# Fitting a nanobody to a Pseudoalteromonas cupin

The target is a cupin from Pseudoalteromonas, possibly a single domain of it: MGSVQHATFKGLAITPLYKDDFEDVSLLHFKAGANMQISASGGAELLVLEGDVSEQSDVLVKHSWLRLPINSELNITAGKHGAKVWLKLGHLTDVNKQIERVQNA

The starting binder is this nanobody: QVQLQESGGGLVQAGGSLRLSCAGSGRTDGISENAWFRQAPGKEREFVSSIVIAYKMLVYRDSVKGRFTIARDNAANAVYLQMNSLKPEDTAVYYCAAEDKALDKEYWGQGTQVTVSS

A model of the two together, with the target as the first chain:
């Protein structure tokens, strides 16, 4: 259990891990079938820790890693057994070099 | 101490659109999440959509994803639900809800009727 948790009306728990002016890192716990849509305007990195999620028709299983460039949209839905994911947002906003690396991925 | 007021409901033909609004007043600075729920006659209240404010994270019921869009105007303390491609099955009283997670409190509006006719 993290230090602070937010529970949503639809069974998505958010545990903040780290935040500064450049990035926001959290753990997300999804109940089965729960979905999330978030703007990755500053880029996103997502690692599946438990369960699985669907992203743009692709299934991301445990230990799958997803990186999105700036101005992307992250749309995921947890599988039948839920999911636990690590999510980093915003880390590409102020660094053009990192933006170039992510966009070539 | 938070008051929510819905508006924008009405009668619309199938395939049409409506935009619901929810104005928040009172001590709204602690609100962490806004949501829309609906309740059809004889059925239990069901989740429609929500926005987690700090992350701008949007969540939708499967049956409305792609047709409905939730949005929030932070300066106005207002939440909207744009409903497109409406179906008779969307007929319900729609409720605006807000959660203050730090106080572990939920606030609810009085509801607005949406009726979708064939």

The site centers on the target's Phe9, a loop residue surrounded by the nanobody's Glu33 and Ala35 in CDR1, Phe37 and Phe47 in the framework, and Ala97, Glu99 and Glu106 in CDR3. Nearby, CDR2 lies against target strands carrying the hydrophobic Leu12, Ile14, Met36 and Ile38, and pairs with the backbone of target Gln37.

All structures and binding outcomes here are computed, not measured. Numbering runs sequentially along each chain, without an antibody scheme. Each trial edits the current lead, the best nanobody so far, and target residues are always identified as such.

## The CDR2 edge

What happens with Met57 to Tyr, Leu58 to Tyr and Glu99 to Val? These edits are expected to hurt badly, so the starting design stays. Met57 reaches target Leu12, Ile14, Leu28, Met36 and Ile38, Leu58 pairs with target Gln37, and Glu99 rests against target Phe9. A rigid ring may fit poorly where the flexible methionine sits, but the variant has no dependable modelled position to confirm this.

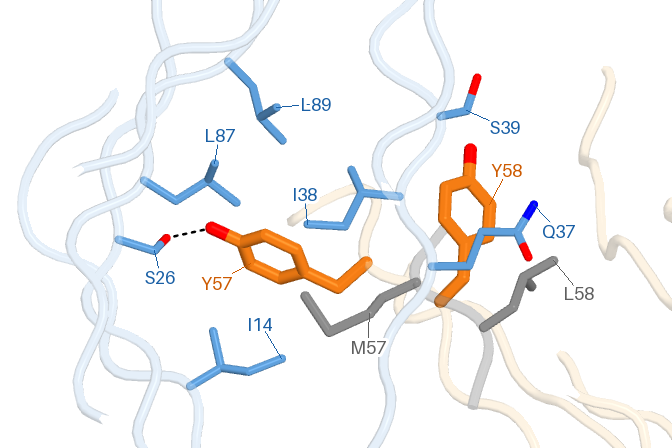
Met57 to Tyr and Leu58 to Tyr near target Ile14, Gln37 and Ile38, with old side chains gray, new ones orange and target residues blue. Dashes in these pictures mark polar contacts in a single prediction; only those that persist from model to model count as bonds in the text.

How about Ser32 to Thr, Met57 to Ile and Glu99 to Gln? This set is expected to help, and it becomes the current lead. Ile57 keeps target Leu12, Met36 and Ile38 while giving up target Ile14 and Leu28. Gln99 still meets target Phe9, and position 32 has no lasting contact either way. A compact, branched hydrophobe may suit the strands, though no single edit can take the credit.

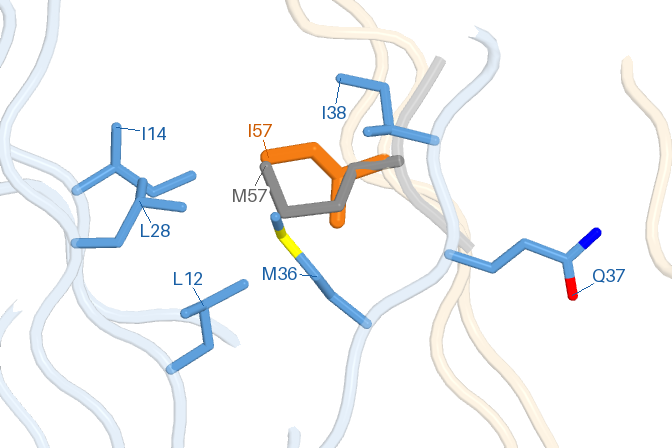
Met57 to Ile among target Leu12, Ile14, Met36 and Ile38.

What do Tyr55 to Leu, Leu58 to Thr and Gln99 to Glu do? They are expected to hurt greatly and are dropped. In the current lead, these positions touch target Ile14, Gln37 and Phe9, respectively. The edits trim two side chains and restore a negative charge, but the variant cannot be placed reliably, and the contacts do not explain the loss.

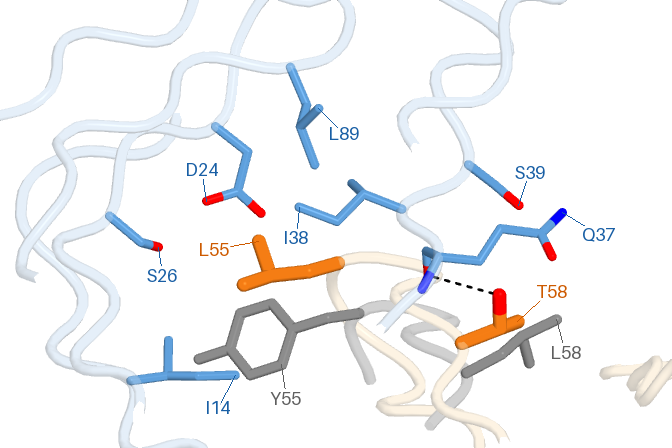
Tyr55 to Leu and Leu58 to Thr beside target Ile14, Gln37 and Ile38.

What follows from Tyr55 to Val, Val59 to Ile and Ala97 to Pro? The combination is expected to hurt severely and is set aside. Tyr55 leans on target Ile14, Val59 on target Lys10 and Asn35, and Ala97 on target Phe9. The new contacts are uncertain. Proline lacks a backbone hydrogen bond donor, so it could disturb the strand leading into CDR3.

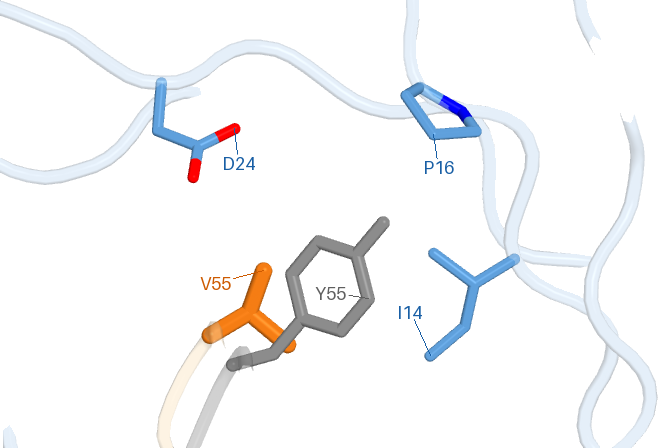
Tyr55 to Val near target Ile14, Pro16 and Asp24.

## Around target Phe9 and Ile14

How do Ala35 to Thr, Tyr55 to Lys and Ala97 to Lys fare? They are expected to hurt a great deal, leaving the current lead in place. Both alanines border the target's Phe9 ring, and Tyr55 covers target Ile14. No trustworthy complex emerges, but putting charged lysines against these oily groups would plausibly be costly.

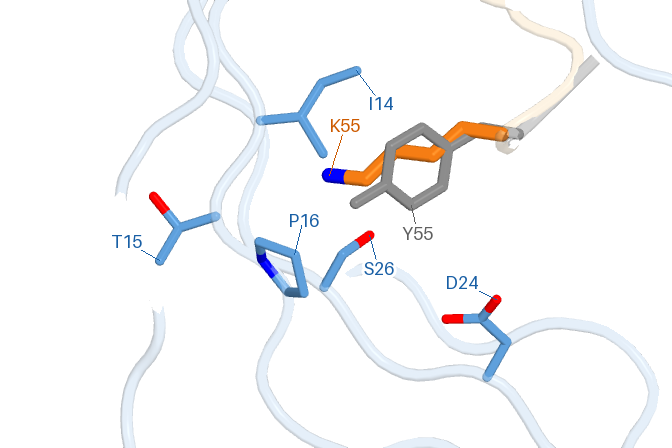
Tyr55 to Lys, overlaid on the earlier pose, near target Ile14, Pro16 and Asp24.

And Val52 to Leu, Tyr55 to Asp and Glu106 to Met? This trio is expected to hurt sharply and is not kept. Val52 sits between target Thr8 and Ile14, Tyr55 also meets that isoleucine, and Glu106 flanks target Phe9. Leucine might crowd its spot, and aspartate is a poor partner for a hydrophobe, although the new arrangement is unresolved.

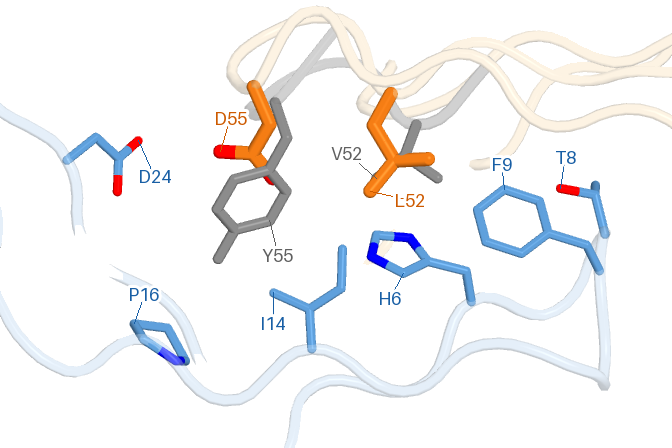
Tyr55 to Asp and Val52 to Leu near target Thr8, Ile14 and Asp24.

What comes of Thr32 to Lys, Val52 to Ser, Tyr55 to Leu and Ala98 to Pro? Together they are expected to hurt heavily, so the current lead stands. Val52 and Tyr55 share target Ile14, while Ala98 only grazes target Phe9 and Thr32 has no regular partner. The variant's placement is unclear. Serine may give up useful hydrophobic contact, or proline may distort CDR3.

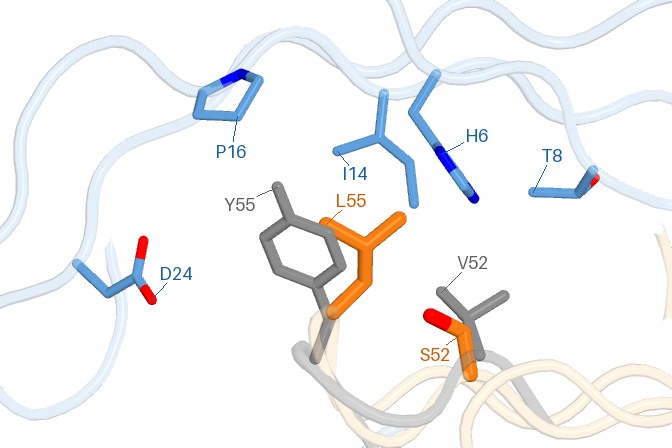
Tyr55 to Leu and Val52 to Ser, overlaid on the earlier pose, near target Thr8 and Ile14.

Where do Leu58 to Tyr, Ala97 to Val, Lys101 to Arg and Glu106 to Gln take the design? They are expected to hurt substantially and are discarded. Leu58 lies along target Gln37, Lys101 against target His6, and Ala97 and Glu106 around target Phe9. Even valine may be too large beside that ring, but there is no credible new structure to check.

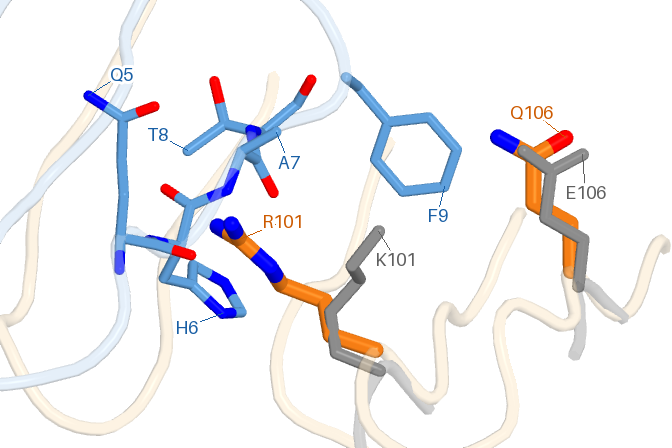
Lys101 to Arg and Glu106 to Gln, overlaid on the earlier pose, near target His6 and Phe9.

What about Glu33 to Asn, Asn34 to Leu and Tyr55 to Val? The set is expected to hurt badly and goes no further. Glu33 touches target Thr8 and Phe9 and hydrogen bonds to the latter's backbone. Asn34 merely brushes target Phe9, and Tyr55 meets target Ile14. The shorter Asn33 might miss the backbone bond, though its position is not reliably predicted.

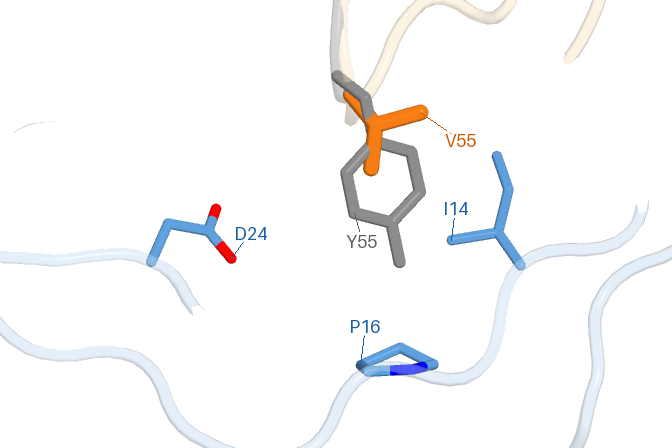
Tyr55 to Val, overlaid on the earlier pose, beside target Ile14, Pro16 and Asp24.

## The target's N-terminal loop and neighboring strands

What is the effect of Lys56 to Gly, Val59 to Ile and Lys101 to Asn? These edits are expected to help, and all three enter the current lead. Ile59 keeps target Lys10 and trades target Asn35 for Leu12, a natural hydrophobic partner. Where Lys101 rests on target His6, Asn101 hydrogen bonds to the backbone of target Ala7. Position 56 skims target Gln37 and Ile38 before and after. Either new contact could contribute to the gain.

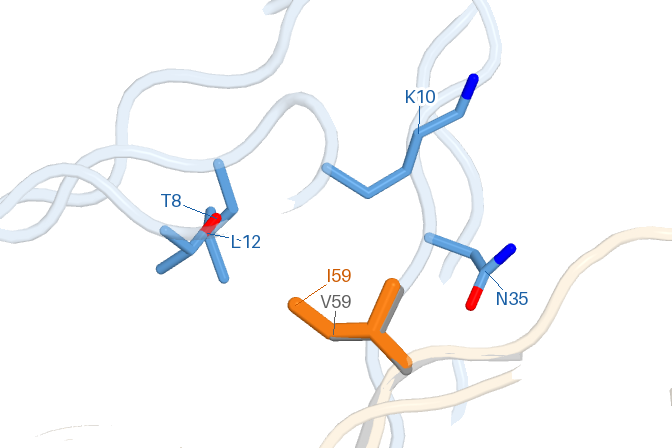
Val59 to Ile among target Thr8, Lys10, Leu12 and Asn35.

On this background, what do Tyr55 to Leu, Leu58 to Thr, Gln99 to Glu and Asp104 to Asn do? The four are expected to help and are carried forward. Thr58 retains the backbone pairing with target Gln37 and replaces leucine's packing with another hydrogen bond to that backbone. Glu99 stays against target Phe9 and adds a hydrogen bond to target His6. Leu55 exchanges tyrosine's packing on target Ile14 for glancing contacts there and nearby, while position 104 still has no steady partner.

Elsewhere, Glu33 gains a hydrogen bond to target His6, both Glu33 and Val52 settle against that histidine, and Ile57 loses target Leu12. Three of these edits make up the third trial, where they are expected to hurt greatly. Their effect therefore seems to depend on Asn104, the edits at 56, 59 and 101, or both.

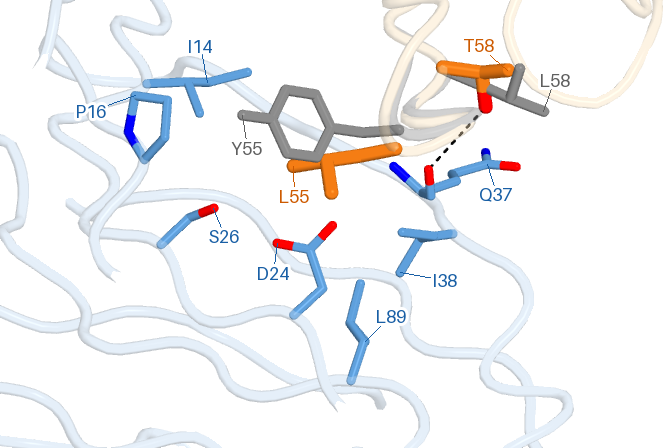
Tyr55 to Leu and Leu58 to Thr near target Ile14, Asp24, Gln37 and Ile38.

How does the design take Ala35 to His, Thr58 to Gln and Asn101 to Ala? They are expected to hurt severely, and none is retained. In the current lead, Asn101 now bonds to the backbone of target Gln5 and touches target His6, Thr58 bonds to target Gln37, and Ala35 adjoins target Phe9. Alanine cannot form a side-chain hydrogen bond and histidine may crowd the ring, but the resulting geometry is uncertain.

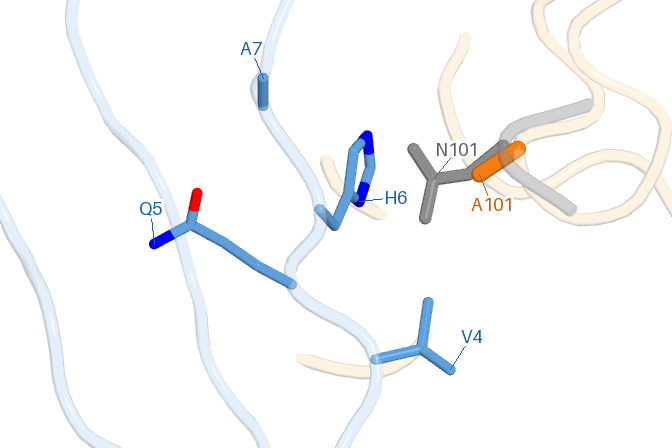
Asn101 to Ala, overlaid on the earlier pose, beside target Gln5, His6 and Ala7.

What if the edits are Glu33 to Ser, Val52 to Phe and Leu55 to Phe? That is expected to hurt greatly, so the current lead holds. Glu33 bonds to target His6 and the backbone of target Phe9, Val52 fits between target His6 and Ile14, and Leu55 makes only light contact. No clear binding mode is predicted. Serine may be too short, and two new rings too bulky.

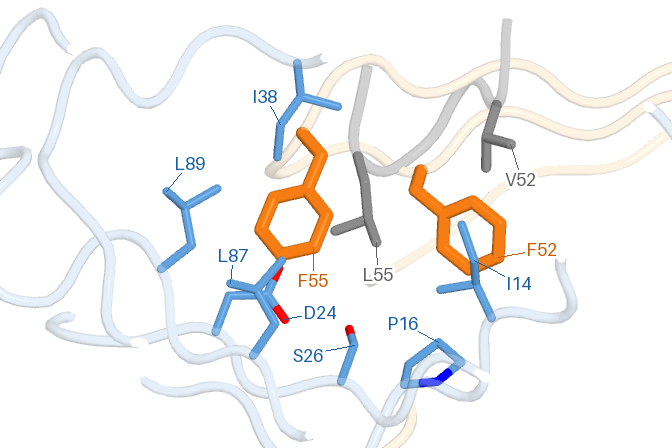
Leu55 to Phe and Val52 to Phe near target Ile14, Ile38 and Leu89.

## The hydrophobic patch and the rim of the loop

What do Thr32 to Ser, Ile57 to Leu and Glu99 to Gln bring? Conservative as they look, they are expected to hurt sharply and are dropped. Thr32 grazes target His6, Ile57 presses on target Met36 and Ile38, and Glu99 bonds to target His6. The variant has no reliable placement. Branching at 57 may matter, as may the histidine bond, which Gln99 lacks in the earlier leads.

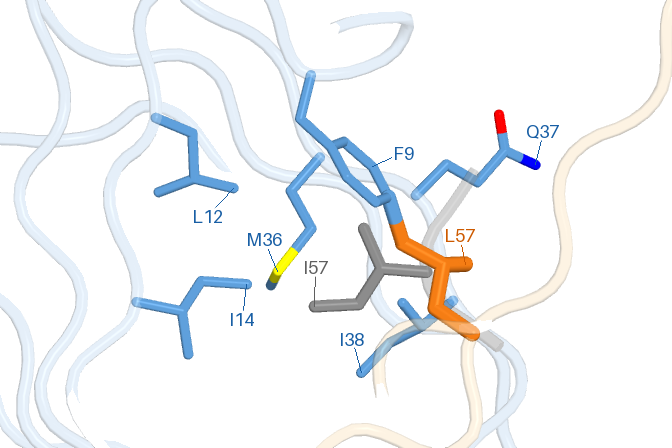
Ile57 to Leu among target Leu12, Met36 and Ile38.

How about Leu55 to Ala, Gly56 to Gln and Ile59 to Thr? This combination is expected to hurt heavily and is left behind. Leu55 and Gly56 only skim the target, whereas Ile59 nestles against target Thr8, Lys10 and Leu12. Threonine keeps the branching but is smaller and more polar, which may weaken that packing. Its own contacts cannot be assigned.

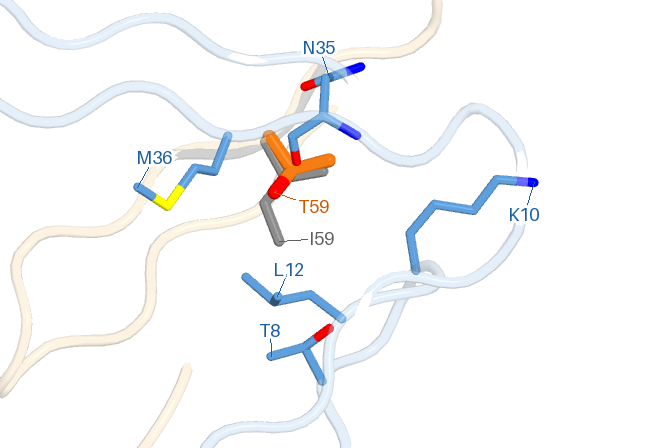
Ile59 to Thr, overlaid on the earlier pose, near target Thr8, Lys10 and Leu12.

What results from Leu55 to Asp, Ala98 to Phe, Asn101 to Met and Glu106 to Leu? They are expected to hurt a great deal, and the current lead is unchanged. Leu55 lies near target Asp24, Asn101 bonds to target Gln5, and Glu106 meets target Phe9, which Ala98 just brushes. Charge repulsion at 55, bulk at 98 and a lost bond at 101 are all possible causes, with no dependable structure to separate them.

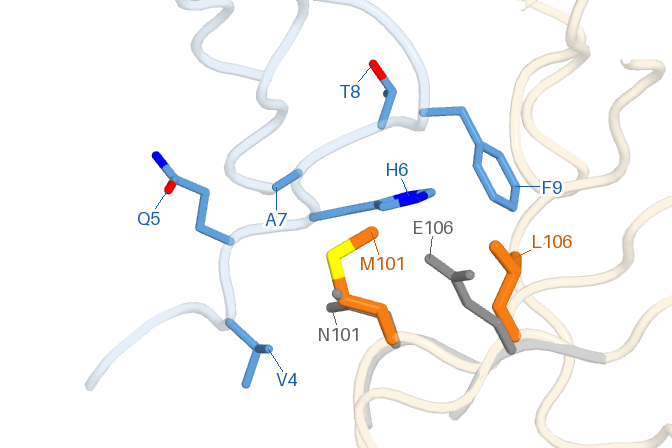
Asn101 to Met and Glu106 to Leu, overlaid on the earlier pose, near target Gln5, His6 and Phe9.

How do Thr32 to Ser, Ala35 to Tyr and Ile57 to Phe turn out? The trio is expected to hurt badly and is not adopted. Thr32 is peripheral, but Ala35 sits directly against target Phe9, and Ile57 against target Met36 and Ile38. Aromatic rings could overfill both spaces, although the modelled complex is too uncertain to show it.

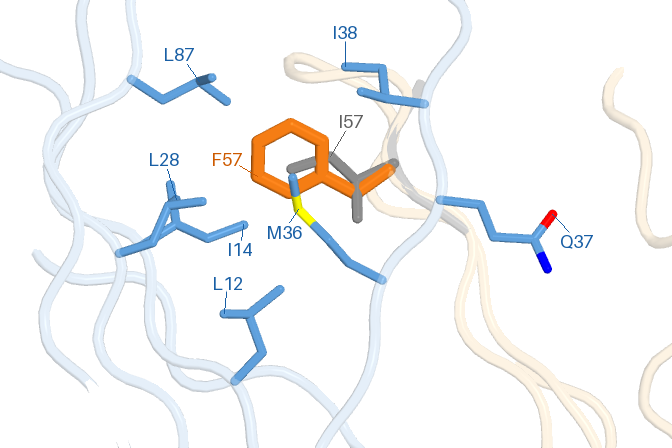
Ile57 to Phe, overlaid on the earlier pose, among target Leu12, Leu28, Met36 and Ile38.

What happens with Thr32 to Gln, Glu33 to Leu, Gly56 to Ile and Ile59 to Asn? These edits are expected to hurt severely and are set aside. Thr32 and Gly56 make faint contacts, while Glu33 bonds to the target loop and Ile59 touches target Thr8, Lys10 and Leu12. The new contacts are unknown, but the chemistry looks mismatched: an oily group replaces a hydrogen bonding one at 33, and the reverse happens at 59.

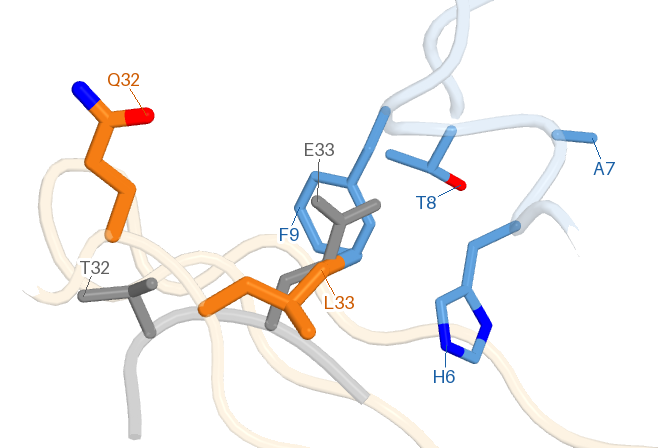
Glu33 to Leu and Thr32 to Gln beside target His6, Thr8 and Phe9.

## The whole interface

The best design is the lead from the eleventh trial: QVQLQESGGGLVQAGGSLRLSCAGSGRTDGITENAWFRQAPGKEREFVSSIVIALGITIYRDSVKGRFTIARDNAANAVYLQMNSLKPEDTAVYYCAAEDNALNKEYWGQGTQVTVSS

It carries Ser32 to Thr, Tyr55 to Leu, Lys56 to Gly, Met57 to Ile, Leu58 to Thr, Val59 to Ile, Lys101 to Asn and Asp104 to Asn, with position 99 back at Glu. Together these edits are expected to help greatly relative to the start, and the interface is predicted with confidence.

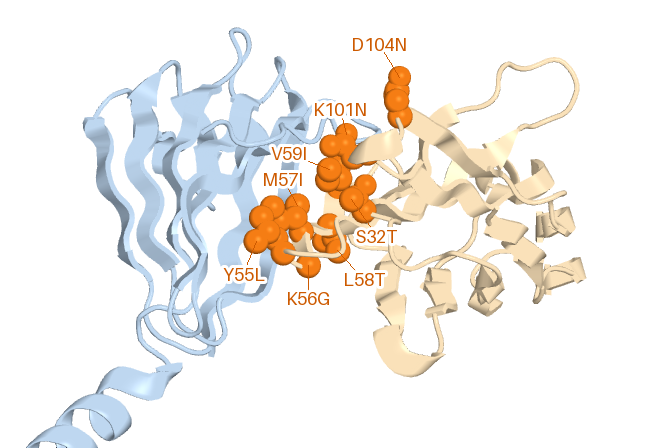
The whole final complex, with the target pale blue, the binder pale orange and side chains that differ from the start as orange spheres.

The predictions favor a close-fitting pocket for target Phe9, built from small Ala35 and Ala97, aromatic Phe37 and Phe47, and the long side chains of Glu33, Glu99 and Glu106. Along the same target loop they favor hydrogen bonding partners: Glu33 and Glu99 for target His6, and Glu33 and Asn101 for the backbone.

Toward the strands, they favor branched aliphatic side chains at Val52, Ile57 and Ile59, with Thr58 bonding to the backbone of target Gln37. The framework adds hydrogen bonds from the Tyr60 backbone to target Asn35 and from Lys65 to target Asn75. Position 55 can do without a ring in a suitable background.

The predictions disfavor combinations that enlarge 35 or 97, put rings at 52, 57 or 58, make 59 polar, or remove the hydrogen bonding groups at 33 and 101. Because every trial changes several residues, these preferences are inferences, and the same edits can fare very differently when their neighbors change.